# Mutations in a minibinder against a Thermogladius CopG-family protein

Target, a putative CopG-family transcriptional regulator from Thermogladius (possibly a single domain): MKRRRFGISLPEELACELDRISREHGLDRSSVIATAVEKYVEGMSHYKNRHECLGVCIAVTEGEPNLRLEEFREVVVGYYHNHAKGLCLNIFVLRGDSNKVLELYYKLKKSSKKTVLVPLH

Starting binder, 64 residues: MKDSSYTVKVIGMPPPLQRFVRRLAEKLGDMTLSEFLRKVRKERKKYSKNPDEPDSIIIVFERQ

Predicted starting complex, target first:
Amino acid sequence: MKRRRFGISLPEELACELDRISREHGLDRSSVIATAVEKYVEGMSHYKNRHECLGVCIAVTEGEPNLRLEEFREVVVGYYHNHAKGLCLNIFVLRGDSNKVLELYYKLKKSSKKTVLVPLH
Amino acid sequence: MKDSSYTVKVIGMPPPLQRFVRRLAEKLGDMTLSEFLRKVRKERKKYSKNPDEPDSIIIVFERQ
């Protein structure tokens, strides 16, 4: 079996959790990371095939999003906004072309403190 | 194209503000979400003097 070596750098808290999980399951660190990467790649494969997507995107921003809804009008079916103490919670209900949904997600991710995309179909 | 058009519905606002938001939504192609929210918030302040009132907006885009 051919393996490729490289190093990574993780926040201390995340590294500590990785160590705990590795001990708990009797696995080395590389095996845990490989499993996590495999899950991430499989999730991204969901969007490789163009399809009708139903999902929810949640974005926490410091101000109102500088986003032109006309660009994403075809996929946004609902929007909730709440603003308190310098933070905005944005929830987008999405239905439509999966490529466009993913484009919106990455655009929000670039300008958000936290962004989550949850596929529902 | 017309088959991509939306009906905008705003939840939890008094009728004058709902009418304002609907008229503003006719211009969504010309403004950012940031600009839209700022205008709605500014107009909302004309109807409320309570600084502790929740600042939330719910918009539903119903496809035609």

The site comprises the target's V77–A84 strand, F92 on another strand, and the E64–V76 stretch of loops and a short helix. Initially, the binder's second strand pairs with the target strand, while its second helix lies against target E64, P65, L67, Y79, H81 and F92.

All structures and binding outcomes here are computed, with none measured. Each round mutates the best design so far, called the parent.

## Round 1: S34H, R41L and D55S

Together these mutations are expected to hurt binding. In the parent, helix residue S34 rests against target E64, R41 forms a salt bridge with E64 and a hydrogen bond to H81, and loop residue D55 bonds to H83 through the backbone. Leucine cannot replace arginine's polar interactions, but the variant has no reliable placement and no single mutation can be blamed.

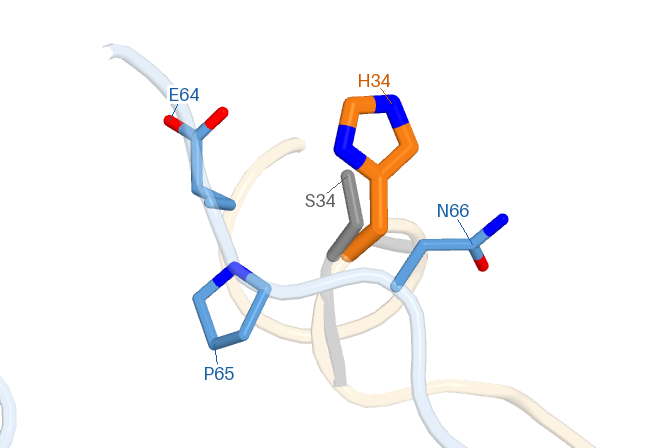
S34H near target E64, P65 and N66, with the old side chain gray, the new one orange and target residues blue. In every panel, a dashed line is a polar contact in that particular model; the description keeps to bonds found in a majority of the models.

## Round 2: S56I

S56I is predicted to be harmless, without a gain, and is not kept. Both serine and isoleucine at this binder loop position touch target Y80 and N82, so the extra hydrophobic bulk finds no new partner.

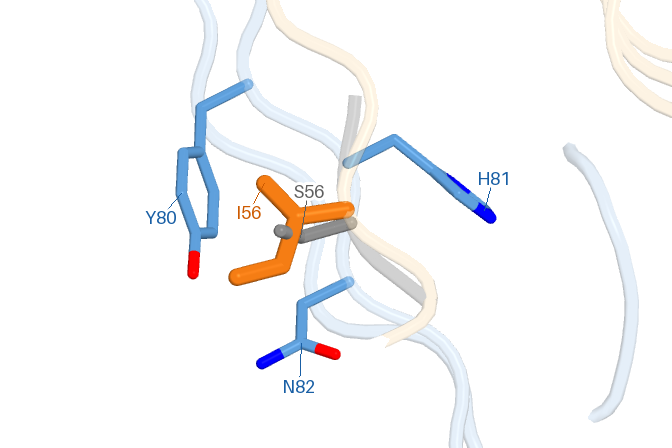
S56I beside target Y80, H81 and N82.

## Round 3: L33K and I59F

This pair is predicted to be harmful. The parent's L33, in the second helix, nestles against target P65, L67, Y79 and F92, while strand residue I59 pairs with Y79. The variant cannot be placed with confidence. A charge in that hydrophobic patch is a plausible cause, although phenylalanine's bulk may contribute.

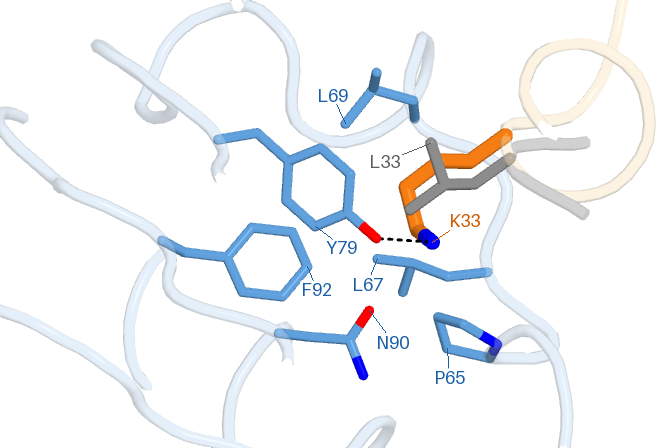
L33K among target P65, L67, L69, Y79 and F92.

## Round 4: I57L

I57L is expected to help and is carried forward. Either residue makes the same backbone hydrogen bond from the binder's second strand to target H81, so the contacts leave the gain unexplained.

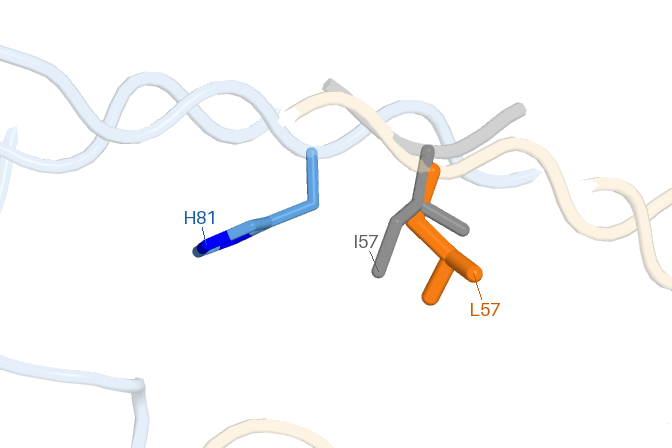
I57L next to target H81.

## Round 5: S34A, R38Y and I58M

The combination is predicted to be harmless, and the parent stands. A34 retains serine's contact with target E64 and its backbone bond to P65, suggesting that the hydroxyl is dispensable. Helix residue R38 only grazes E64, and tyrosine finds no lasting partner. On the strand, methionine lies against target Y80 as I58 does.

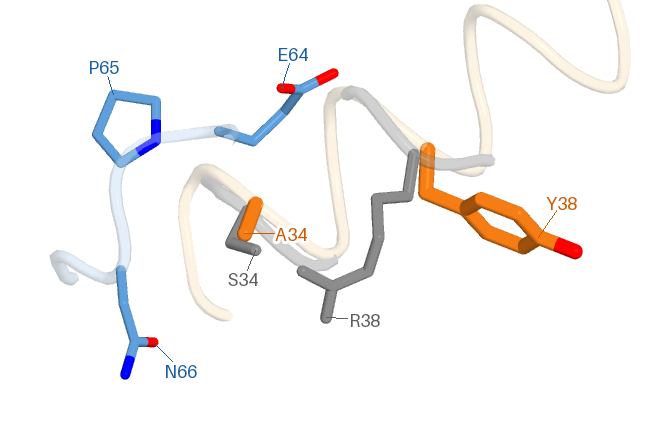
S34A and R38Y near target E64, P65 and N66.

## Round 6: L33R

Alone, L33R is expected to hurt badly. Leucine's contacts with target P65, L67, Y79 and F92 give way to an uncertain binding position. This largely nonpolar patch probably cannot compensate for burying arginine's charge.

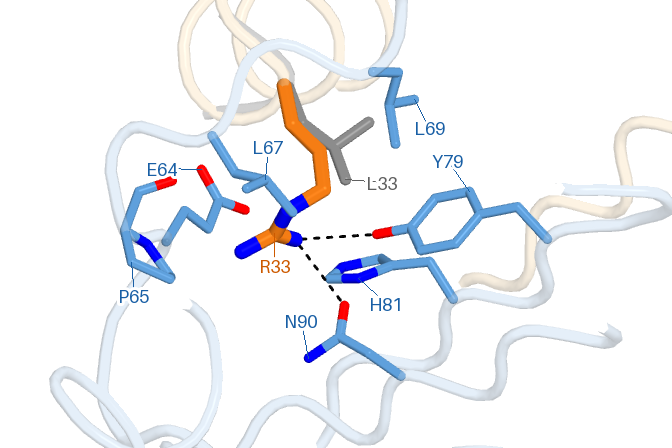
L33R among target P65, L67, L69 and Y79.

## Round 7: D30Q and L33F

These mutations are predicted to be very harmful, and no dependable complex emerges. The parent's loop residue D30 only brushes target R68, whereas L33 occupies the hydrophobic patch. That makes the rigid, larger phenylalanine the likelier cause, though it is not tested alone.

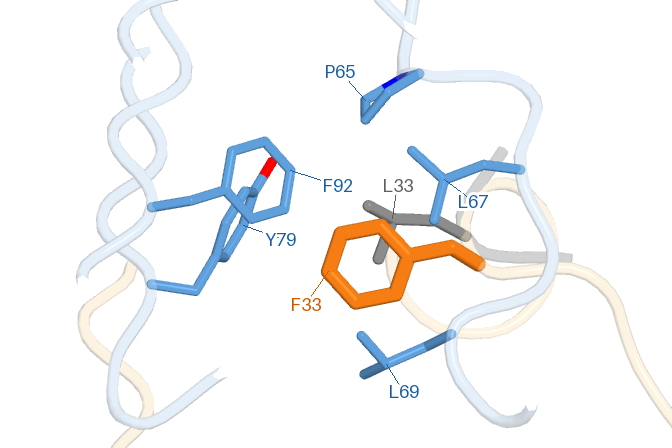
L33F among target P65, L67, L69, Y79 and F92.

## Round 8: L33K

Lysine at binder position 33, now by itself, is expected to hurt severely. The binder again lacks a well-defined placement. As with arginine, the likely problem is a charged group where leucine meets target L67, Y79 and F92.

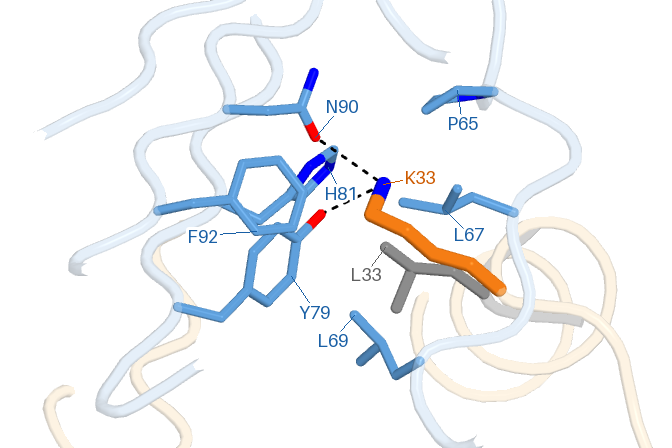
L33K with target P65, L67, Y79, H81 and F92.

## Round 9: L33Y

L33Y is predicted to be harmful. Tyrosine's ring might seem suited to target Y79 and F92, yet the modelled complex becomes unreliable. Together with the other substitutions, this suggests that the patch needs leucine's size and shape as well as its nonpolar character.

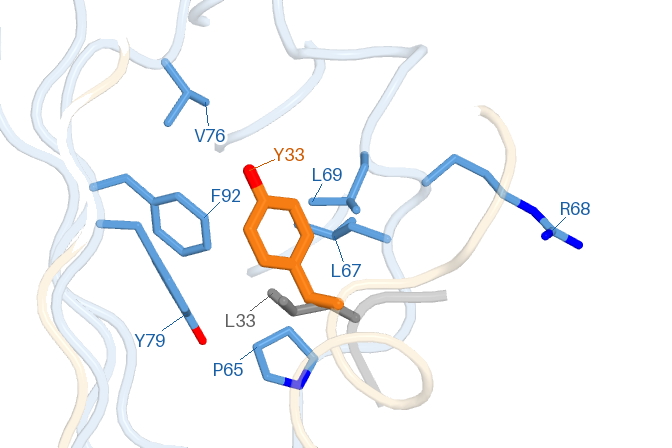
L33Y among target P65, L67, L69, Y79 and F92.

## Round 10: F61L

F61L is predicted to be helpful and enters the parent. On the binder's second strand, phenylalanine contacts target V76 and V77; leucine contacts R73 and V76 and keeps the backbone bond to V77. Binder Y6 also gains contact with target L69 and a hydrogen bond to E70, and binder T32 reaches L67. The smaller side chain may let these neighbors settle closer.

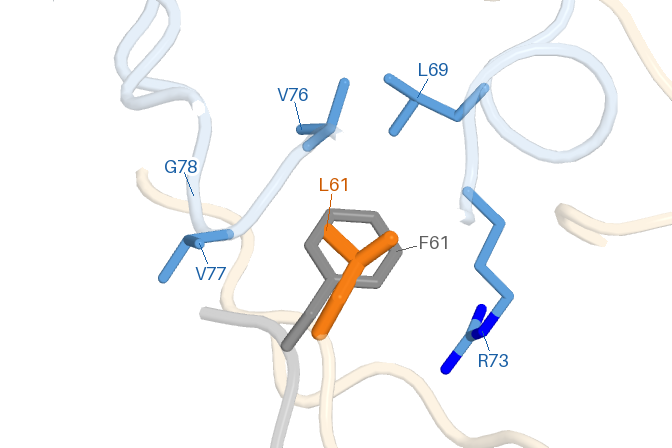
F61L near target L69, R73, V76 and V77.

## Round 11: Y6S and M31E

The pair is expected to hurt greatly, leaving the binder's position unresolved. Y6, on the first strand, lies against target L69 and R73 and hydrogen-bonds to E70 and R73, whereas loop residue M31 scarcely reaches R68. Losing the ring is the more plausible cause, but the new glutamate could also matter.

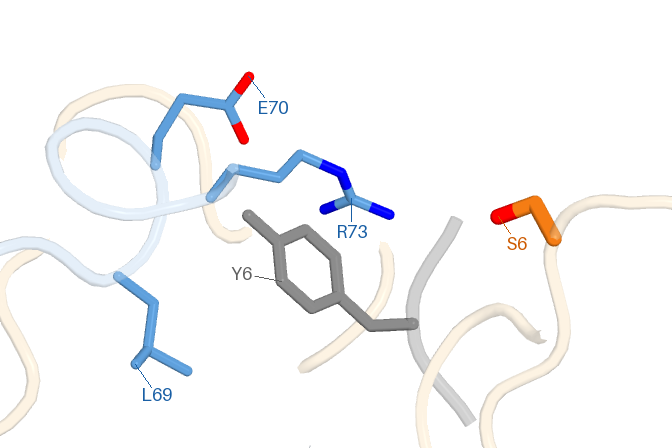
Y6S laid onto the parent's pose, with target L69, E70 and R73.

## Round 12: Y6W and R63Q

Together, Y6W and R63Q are expected to help, and both are kept. Tryptophan preserves the contacts with target L69 and R73 and a hydrogen bond to E70, gives up the bond to R73, and extends to V76, which binder L61 releases. Strand residue 63 goes from grazing target R73 to having no stable partner. The broader ring may explain the gain, as may removing a positive charge near R73.

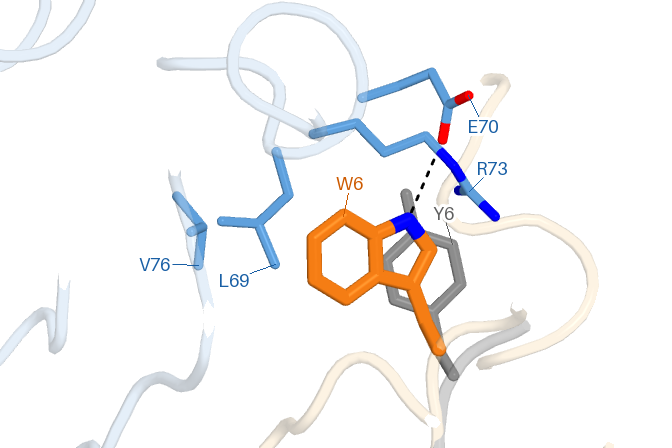
Y6W against target L69, E70, R73 and V76.

## Round 13: L37M

L37M is predicted to be harmful. Methionine keeps this helix position's contacts with target E64 and H81 and adds Y79, but the binder shifts. Its strand slips by two residues, pairing L57, I59 and L61 with target H83, H81 and Y79. Binder R38 loses a salt bridge that it makes with E64 in this parent, and D55 loses its backbone bonds to N82 and H83. These losses may outweigh the new contacts.

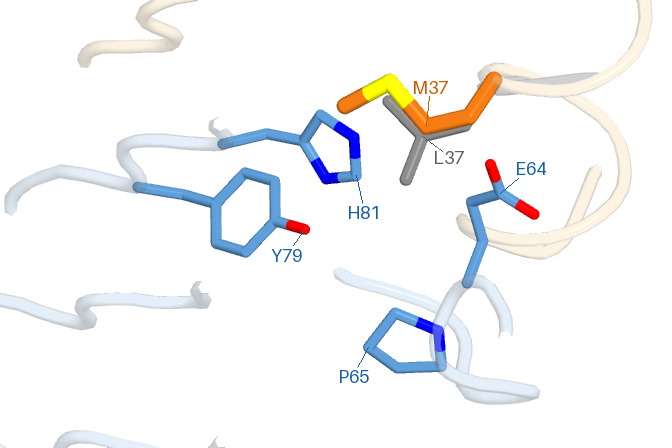
L37M near target E64, P65, Y79 and H81.

## Round 14: W6F

A phenylalanine at binder position 6 is expected to hurt substantially. It still meets target L69 and R73 but loses V76 and the hydrogen bond to E70. Binder L61 regains V76, while the salt bridge from binder R38 to target E64 disappears. Tyrosine and tryptophan can both donate a side-chain hydrogen bond, so aromatic character alone appears insufficient.

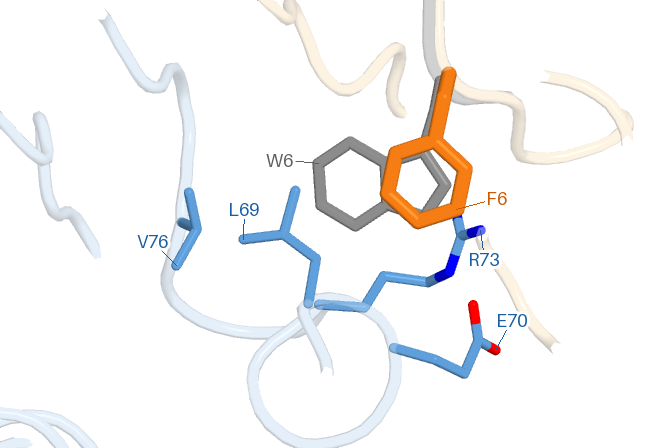
W6F with target L69, E70, R73 and V76.

## Round 15: E53D and L61V

These mutations are predicted to be helpful and define the next parent. Loop residue E53 hardly reaches target H83, whereas aspartate contacts A84 and K85 and hydrogen-bonds to the K85 backbone. V61 leaves target R73 and V77 to pair with and lean on Y79, while binder L57 and I59 now pair with H83 and H81.

The strand alignment matches round 13, so it cannot alone determine the outcome. Valine's preference for strands and the new loop contacts may both contribute.

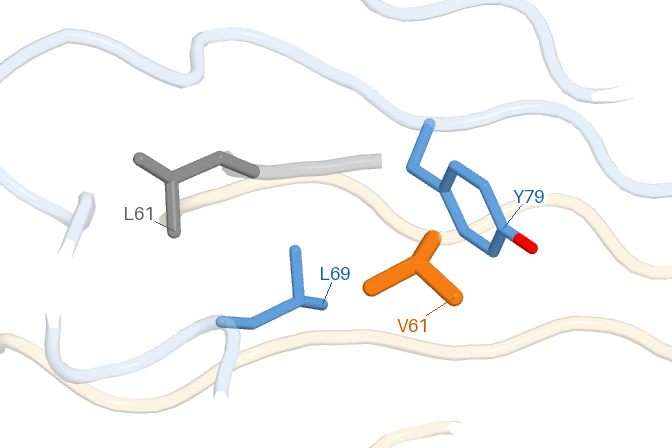
L61V near target L69 and Y79, with the old binder laid onto the new pose.

## Round 16: G29R, I58T and Q63R

All three are carried forward, as the set is expected to help. In the binder loop, arginine reaches acidic target E70, which G29 barely approaches. T58 keeps isoleucine's contact with target Y80 and turns the N82 contact into a hydrogen bond.

The restored R63 retains glutamine's bonds to the target backbone at R73 and V77, trades the V76 bond for one to E74, and lies along R73 and V77, despite sharing R73's charge. Binder Q64 gains a bond to target R73. The individual contributions are not separable.

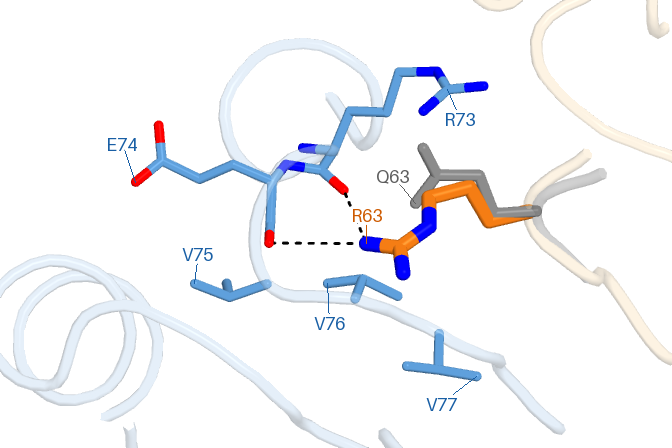
Q63R beside target R73, E74, V76 and V77.

## Round 17: M31P, L33K and S34E

This set is predicted to be highly harmful. P31 picks up target L69, but K33 abandons leucine's hydrophobic contacts and its backbone bond to L67. E34 loses the bond to target P65 and places a negative charge beside E64. Binder R29 and T32 also lose their contacts with target E70 and L67. Round 8 suggests that lysine could account for much of the damage.

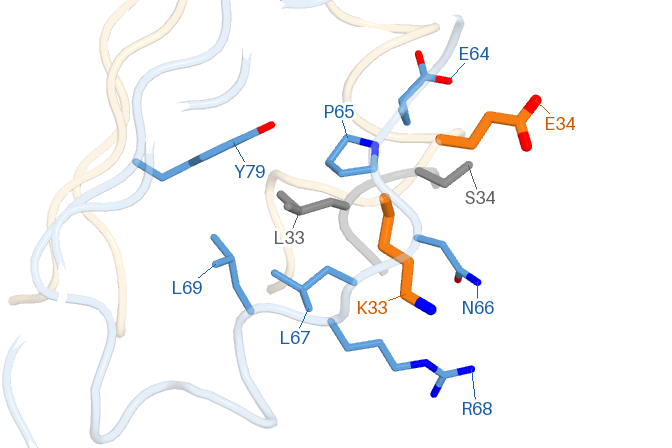
L33K and S34E near target E64, P65, L67, L69 and Y79.

## What the predictions favor

The best design comes from round 16 and carries Y6W, G29R, E53D, I57L, I58T and F61V. Its interface is modelled confidently, and it is predicted to bind far better than the start.

Final binder: MKDSSWTVKVIGMPPPLQRFVRRLAEKLRDMTLSEFLRKVRKERKKYSKNPDDPDSLTIVVERQ

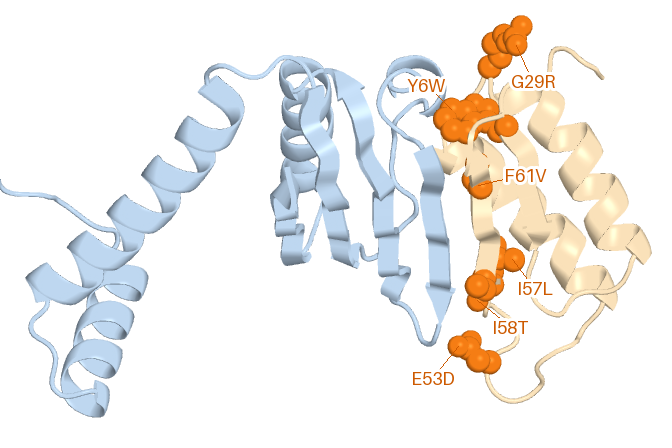
The final complex, with the target pale blue, the binder pale orange and side chains that differ from the start as orange spheres.

The predictions favor leucine at binder position 33, against target P65, L67, L69, Y79 and F92. Position 6 suits a large ring that can donate a hydrogen bond to target E70 while covering L69, R73 and V76. On the second helix, a small residue at 34, leucine at 37 and arginine at 41 face target E64.

Binder residues 57, 59, 61 and 63 pair with target H83, H81, Y79 and V77. Leucine is favored at 57 and a compact aliphatic residue at 61. D53, T58, R29 and R63 add peripheral contacts, though each is supported only in combination.

The changes to avoid are charged or aromatic residues at binder position 33, methionine at 37, and phenylalanine or, probably, serine at 6.